The target is a bacterial HicB-like antitoxin of toxin-antitoxin system domain-containing protein, possibly a single domain of it.

Target sequence: MVDTAAARSALECGSEAAAAAALANGMRYVVIIEKGASSFGAYVPDLPGCAAVGETREEALRLIRKAVDLHVSSMREHGDPLPEPTSSTEYVQV

Starting nanobody, numbered sequentially along the chain: QVQLVESGGGLVQVGGSLRLSCVVSGSISSILLMGWYRQAPGKRREMVADILSNGKTYYAGSVKGRFTISRDNAKKTSYLQMNNVKPEDTGVYYCRLIASDDYWGQGTQVTVSS

Here is the predicted structure of the unmutated complex.
């Protein structure tokens, strides 16, 4: 059962934490999008430092998908192991 | 409009050092990757070094241990420190930037003399 109260709480704080899966060669990483006063930030909990900022949610999502693709492609090309996607999202009613 | 301006190229003796700079000007989205490529006469443009937004760096095998890429996000600048240069390092060095779009600089010549 999805708890909608956590989603409301995030919106009241001027940020929007949304669970979005980013696909990279059959793997799925959680993307967190935070709504700011004048911009949107996006980051990937399982890829530390993989982040982007856009003026709109759509731009932030596009940029973070590109960032994930760059990080994963670089890791694979150079033989670095991909971090396990261990993060998930849940909503909790309050 | 976005422009990439390379500087620091020139003549360097074998075993010497040179530092290239690439300054990004104009309004730009998040910079996801900054890099350096090079092209010698008659050869394809090849990757030299990349630095991602998280600071992770990657190098071509031929330059690993001799070249260092870094970035200064506040100045929107990347640097390529070239140490112990060899004749095969001669070529035109291009700055690369990946943001919402992909951008290339005009290139700066590096010539290694014996």
């Amino acid at each position: 059962m999805v708890d909608t109260a956590a989603a409301r709480s995030a919106l009241e704080c001027g940020s929007e934490a949304a669970a979005a899966a980013a696909l990279a060669n059959g793997m799925r990483y959680v993307v967190i999008i935070e709504k700011g006063a004048s911009s949107f930030g996006a980051y990937v909990p399982d890829l530390p430092g993989c982040a982007a900022v856009g003026e709109t949610r759509e731009e932030a999502l596009r940029l973070i998908r590109k960032a994930v693709d760059l990080h994963v492609s670089s890791m694979r090309e150079h033989g670095d192991p991909l971090p396990e996607p261990t993060s998930s999202t849940e909503y909790v009613q309050v | 409009q976005v422009q990439l301006v390379e500087s620091g190229g020139g003549l360097v003796q074998v075993g010497g050092s040179l530092r290239l700079s690439c300054v990004v000007s104009g309004s730009i989205s998040s910079i996801l990757l900054m890099g350096w490529y090079r092209q010698a006469p008659g050869k394809r443009r090849e990757m030299v070094a990349d630095i991602l937004s998280n600071g992770k760096t990657y190098y071509a095998g031929s330059v690993k241990g001799r070249f260092t890429i870094s970035r200064d996000n506040a100045k929107k600048t990347s640097y390529l420190q070239m140490n112990n240069v060899k004749p095969e390092d001669t070529g035109v060095y291009y700055c690369r930037l990946i943001a919402s779009d992909d951008y290339w600089g005009q290139g700066t010549q590096v010539t290694v003399s014996s």

All structures and effects on binding are a prediction model's estimates, not measurements.

## Candidate 1

The first replacement is tyrosine 58 to isoleucine in the binder's CDR2. Tyr58 rests against target Ser74 and His78 and hydrogen-bonds to Asp80. Put simply, the change is predicted to make binding far weaker, and the starting design remains the reference. No reliable pose emerges, plausibly because isoleucine lacks both the ring and the hydroxyl.

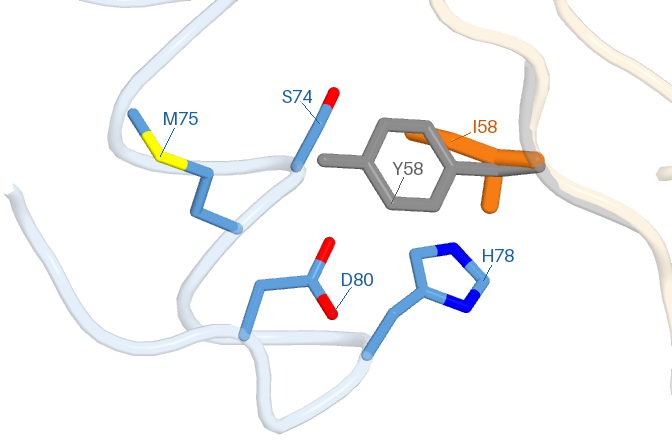
Tyrosine 58 to isoleucine beside target Ser74, His78 and Asp80, with the old side chain gray, the new one orange and target residues blue. Throughout, dashed lines are the polar contacts of just the one model drawn; the text counts only contacts that most of the models share.

## Candidate 2

The replacement is aspartate 102 to lysine in CDR3, where the aspartate forms a salt bridge with target Lys66. Versus the reference, this candidate is predicted to be much the weaker binder. It cannot be placed with confidence, probably because the bridge is lost and like charges would meet.

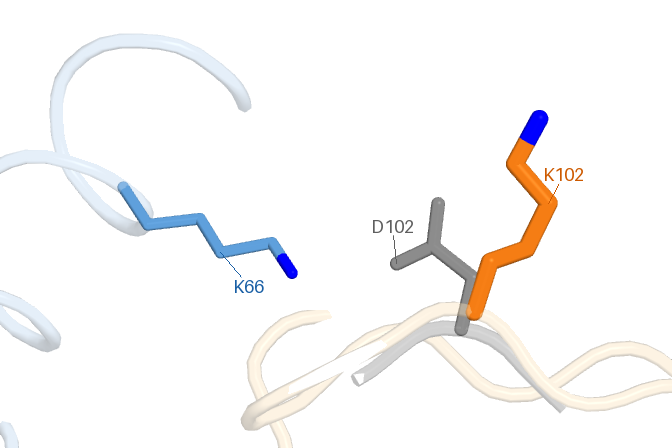
Aspartate 102 to lysine beside target Lys66.

## Candidate 3

The CDR3 replacement isoleucine 98 to glutamine alters a residue lying against target Lys66 and Leu70. It appears detrimental to predicted binding. The pose becomes uncertain; a polar amide likely suits the leucine and the lysine's hydrocarbon stem poorly.

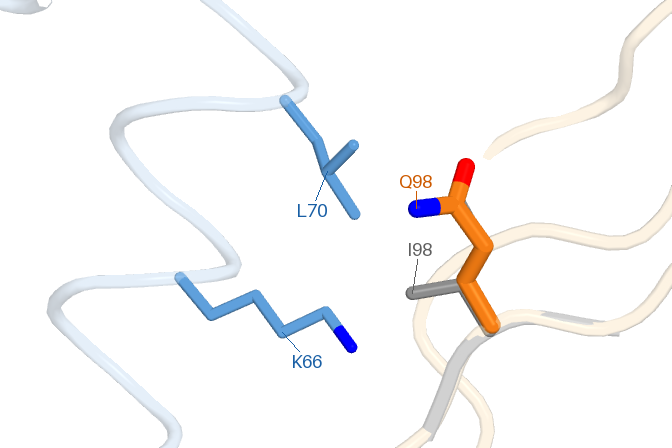
Isoleucine 98 to glutamine beside target Lys66 and Leu70.

## Candidate 4

Two CDR2 replacements come together: serine 53 to glutamate and asparagine 54 to alanine. Ser53 grazes target Gly49, Ala51 and His71, while Asn54 sits against Gly49. The pair makes the nanobody bind better in the model, and this candidate becomes the reference. Glu53 only brushes target Ala51, and Ala54 keeps the Gly49 contact. These contacts do not explain the gain, and neither replacement can be credited alone.

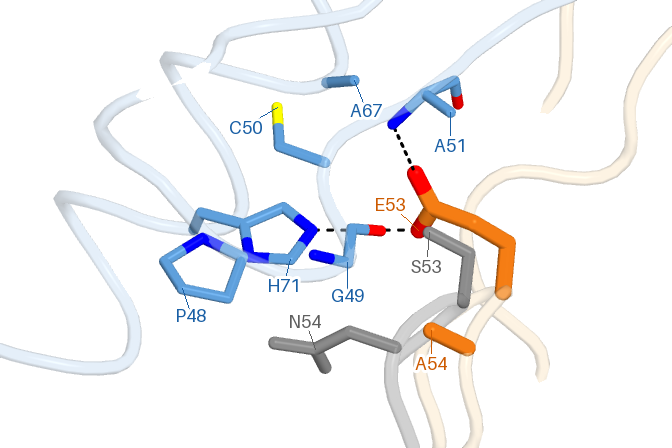
Serine 53 to glutamate and asparagine 54 to alanine near target Gly49, Ala51 and His71.

## Candidate 5

The replacement is leucine 52 to phenylalanine, at a CDR2 position touching target His71. Put simply, it is expected to make the binder hold more tightly, and it is carried forward. Phe52 reaches target Leu70 and Ser74 as well as His71, so the broad ring probably covers more of the helix.

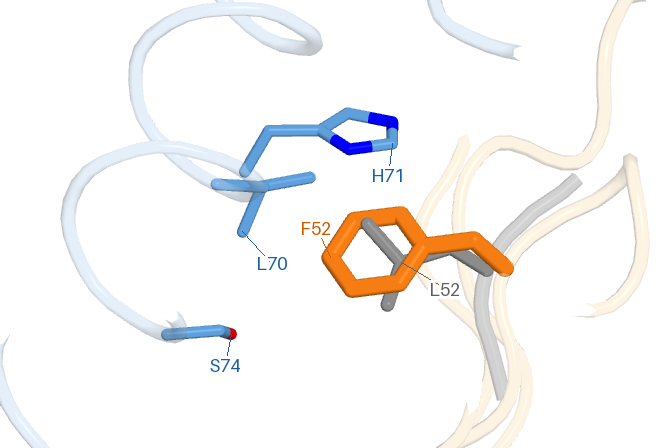
Leucine 52 to phenylalanine beside target Leu70, His71 and Ser74.

## Candidate 6

This candidate combines glutamate 53 to phenylalanine in CDR2 with serine 100 to glycine in CDR3. Glu53 skims target Ala51, and the Ser100 backbone hydrogen-bonds to target Lys66. Versus the reference, predicted binding is far weaker.

Phe53 settles against target Ala51, binder Ser30 gains contact with target Val53, and Gly100 keeps the backbone bond. However, target Lys66 loses its hydrogen bond to the binder's Ala99 backbone and its salt bridge to Asp102. Glycine may loosen CDR3, but the replacements are not tested separately.

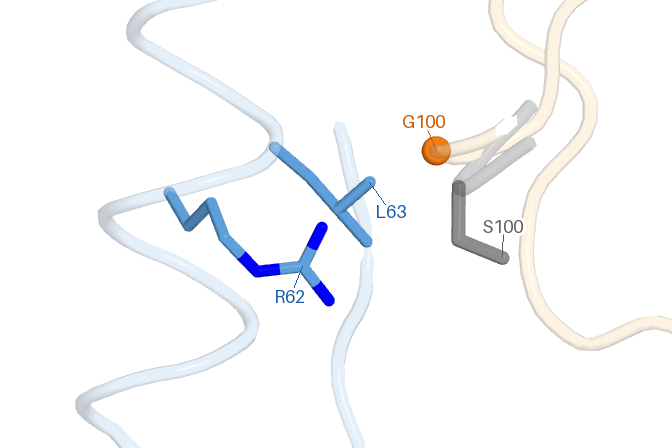
Serine 100 to glycine near target Arg62 and Leu63.

## Candidate 7

Phenylalanine 52 to tyrosine adds a hydroxyl to the binder ring that covers target Leu70, His71 and Ser74. It appears to harm modelled binding. Tyr52 keeps those contacts and hydrogen-bonds to Ser74 and the Leu70 backbone. Binder Ser30 gains contact with target Val53, while binder Leu33 loses Leu70. The new bonds may not repay the cost of stripping water from the hydroxyl and shifting nearby packing.

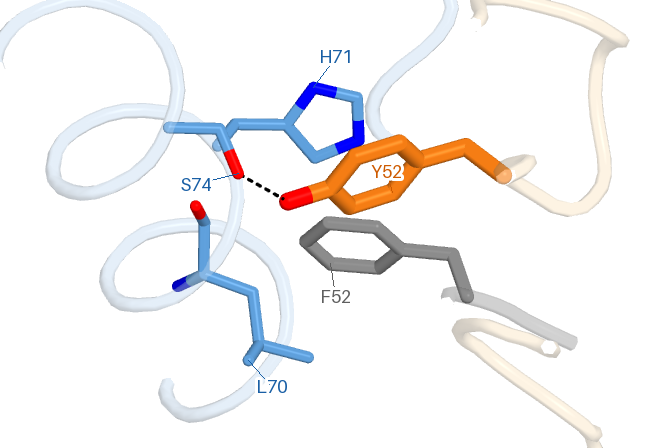
Phenylalanine 52 to tyrosine beside target Leu70, His71 and Ser74.

## Candidate 8

The replacement is leucine 33 to isoleucine in CDR1, where the leucine leans on target Leu70. In the prediction, it makes the nanobody bind much worse. Ile33 still meets Leu70, so contacts do not account for the drop. Branching next to the backbone might disturb the loop.

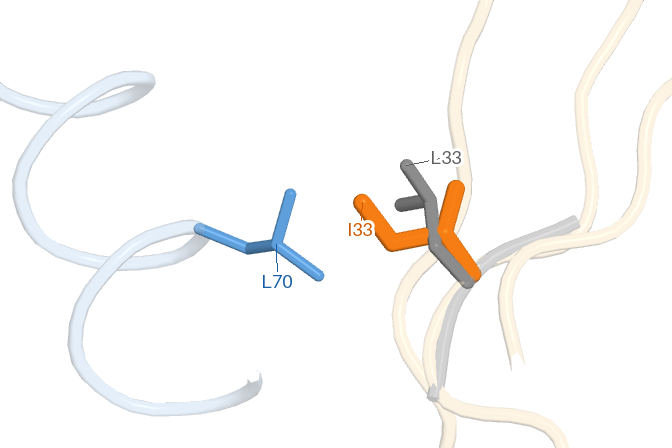
Leucine 33 to isoleucine beside target Leu70.

## Candidate 9

Aspartate 102 to serine alters the binder's salt-bridge partner for target Lys66. Put simply, the binder is predicted to stick far less tightly. No dependable pose is found. Since neutral serine fares badly, as lysine does, the missing negative charge probably matters even without repulsion.

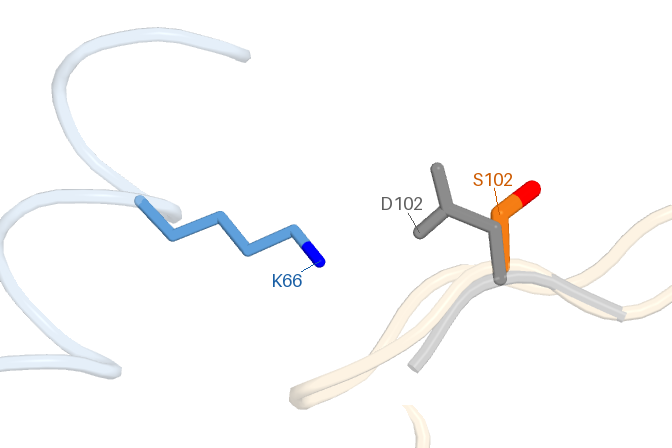
Aspartate 102 to serine beside target Lys66.

## Candidate 10

The replacement is serine 30 to phenylalanine in CDR1, where the serine hydrogen-bonds to the backbone of target Val53. Versus the reference, this candidate is predicted to be the stronger binder, and it takes over that role. Phe30 gives up the bond and lies along the target strand at Ala51, Ala52 and Val53. Covering these small nonpolar residues likely outweighs the lost polar contact.

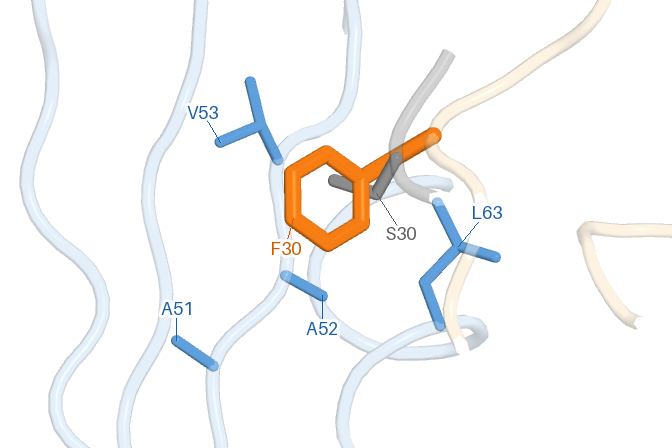
Serine 30 to phenylalanine beside target Ala51, Ala52 and Val53.

## Candidate 11

Phenylalanine 30 to glycine in CDR1 accompanies threonine 57 to alanine in CDR2. Phe30 covers target Ala51, Ala52 and Val53, whereas Thr57 has no persistent target contact. The pair appears strongly detrimental to predicted binding.

Gly30 merely grazes target Val53, and Ala57 makes no lasting contact either. Binder Leu32 picks up target Ala52, and the binder's Tyr59 backbone bonds to target His78. Losing the ring is the likelier cause, although an effect of Ala57 cannot be excluded.

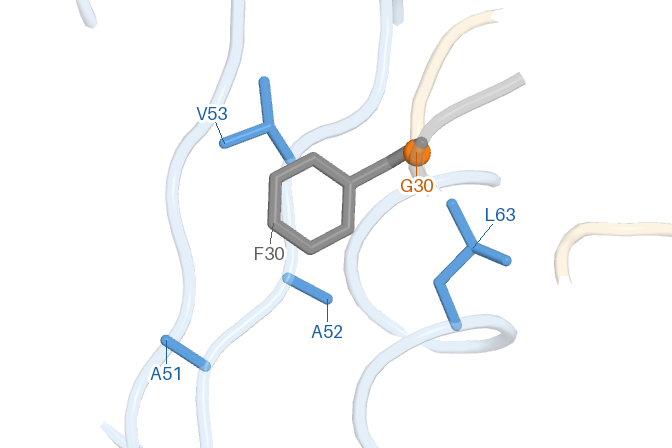
Phenylalanine 30 to glycine near target Ala51, Ala52 and Val53.

## Candidate 12

Tyrosine 58 to alanine shortens the binder residue that contacts target Ser74, His78 and Asp80 and hydrogen-bonds to the last. It makes the nanobody bind worse in the model. Ala58 only skims Ser74 and His78. Together with the isoleucine result, this suggests a need for the ring, the hydroxyl or both.

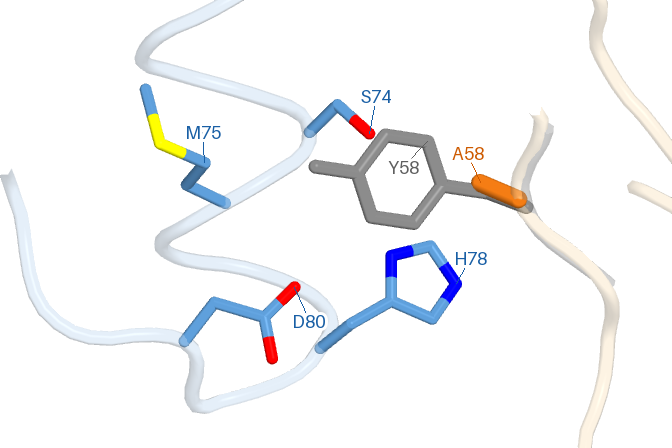
Tyrosine 58 to alanine near target Ser74, His78 and Asp80.

## Candidate 13

The replacement is serine 100 to aspartate, at a CDR3 position whose backbone bonds to target Lys66. Put simply, the binder is expected to stick about as before, and the reference stays. Asp100 keeps that bond, touches target Leu63 and forms a salt bridge with Arg62, but also approaches the target's negative Glu59. Attraction and repulsion may roughly cancel.

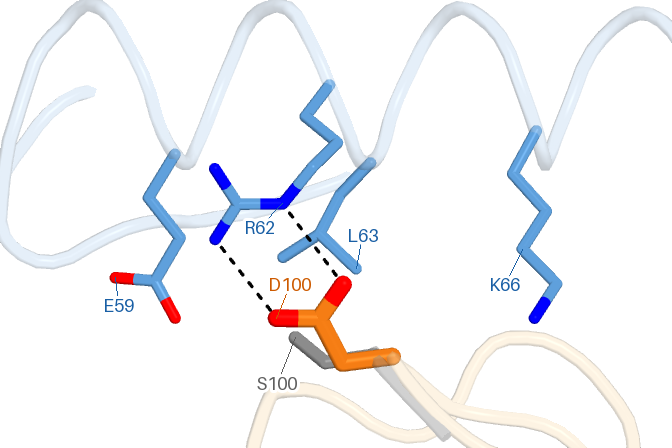
Serine 100 to aspartate among target Glu59, Arg62, Leu63 and Lys66.

## Candidate 14

Leucine 32 to glycine removes a CDR1 side chain nestled among target Leu63, Lys66, Ala67 and Leu70. Versus the reference, this is predicted to be a far weaker binder. The nanobody adopts a different pose, with Gly32 just brushing target Ser39 and Val53. The leucine probably anchors the original orientation.

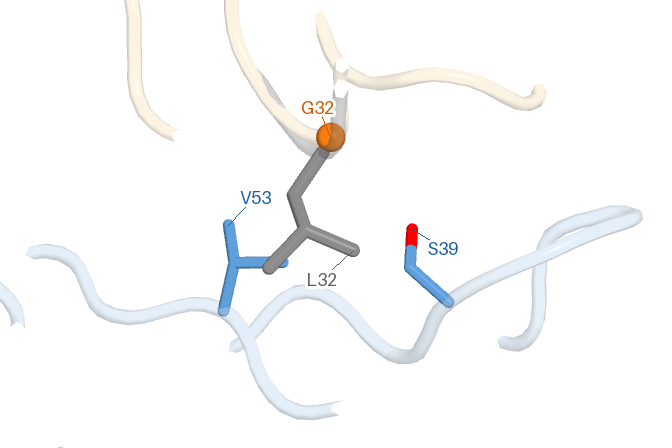
Leucine 32 to glycine with target Ser39 and Val53.

## Candidate 15

The replacement is leucine 33 to tryptophan, at the CDR1 contact with target Leu70. It appears largely inconsequential for predicted binding and is not kept. Trp33 touches Leu70 only lightly, while binder Glu53 now rests on target Ala51. Since tryptophan is tolerated and isoleucine is not, shape near the backbone may matter more here than size.

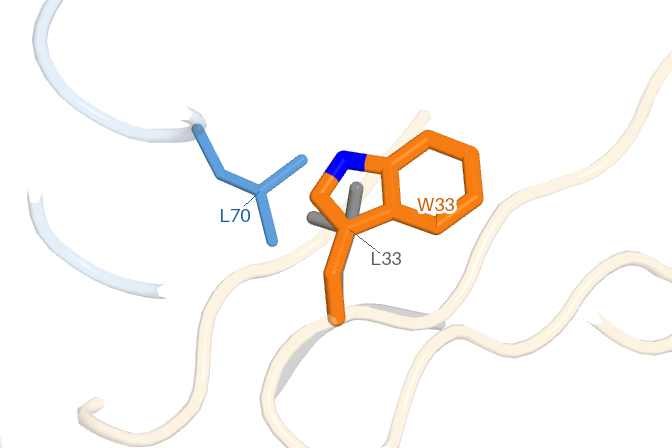
Leucine 33 to tryptophan near target Leu70.

## Candidate 16

Leucine 32 to glutamine changes the binder residue seated among target Leu63, Lys66, Ala67 and Leu70. In the model, it makes the nanobody bind much worse. No trustworthy pose results. Taken with the glycine result, this suggests that the site needs a side chain both sizeable and nonpolar.

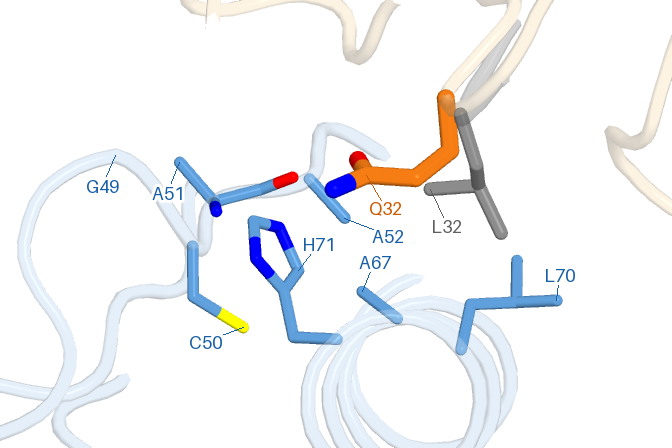
Leucine 32 to glutamine near target Ala52, Ala67 and Leu70.

## Overall design and target preferences

The best design is candidate 10, which carries serine 30 to phenylalanine, leucine 52 to phenylalanine, serine 53 to glutamate and asparagine 54 to alanine. It is predicted to bind far better than the starting nanobody, with a confidently modelled interface.

Final sequence: QVQLVESGGGLVQVGGSLRLSCVVSGSISFILLMGWYRQAPGKRREMVADIFEAGKTYYAGSVKGRFTISRDNAKKTSYLQMNNVKPEDTGVYYCRLIASDDYWGQGTQVTVSS

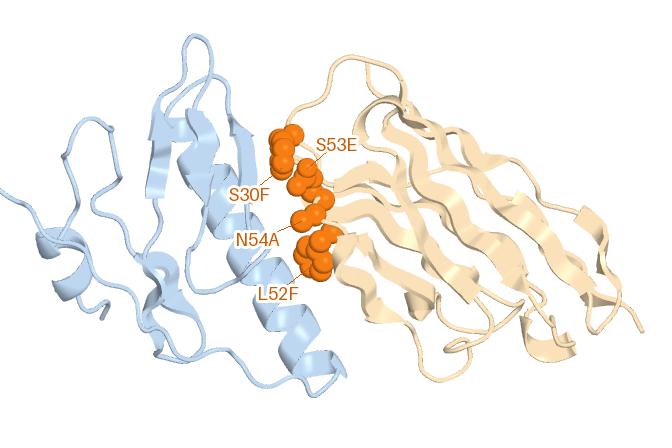
The final complex, with the target pale blue, the binder pale orange and side chains differing from the start as orange spheres.

The predictions favor nonpolar cover for the target's strand and helical face. Binder Phe30 lies over target Ala51 to Val53, and binder Phe52 over Leu70, His71 and Ser74. Binder Leu32 sits among target Leu63, Lys66, Ala67 and Leu70, with binder Leu33 and Ile98 also meeting Leu70. The binder's Glu53 and Ala54 are favored as a pair.

Two polar sites are favored as well. Target Lys66 calls for a negative charge at binder position 102, alongside backbone bonds from positions 99 and 100. Target His78 and Asp80 suit tyrosine at binder position 58, with framework Met47 also touching His78.

In the binder, the predictions argue against glutamine at 32 or 98, glycine at 32, isoleucine at 33, tyrosine at 52, and losing Tyr58 or Asp102. Glycine at 30 or 100 is suspect, though each is tried only alongside another replacement. An added hydrogen bond or salt bridge does not by itself ensure better predicted binding.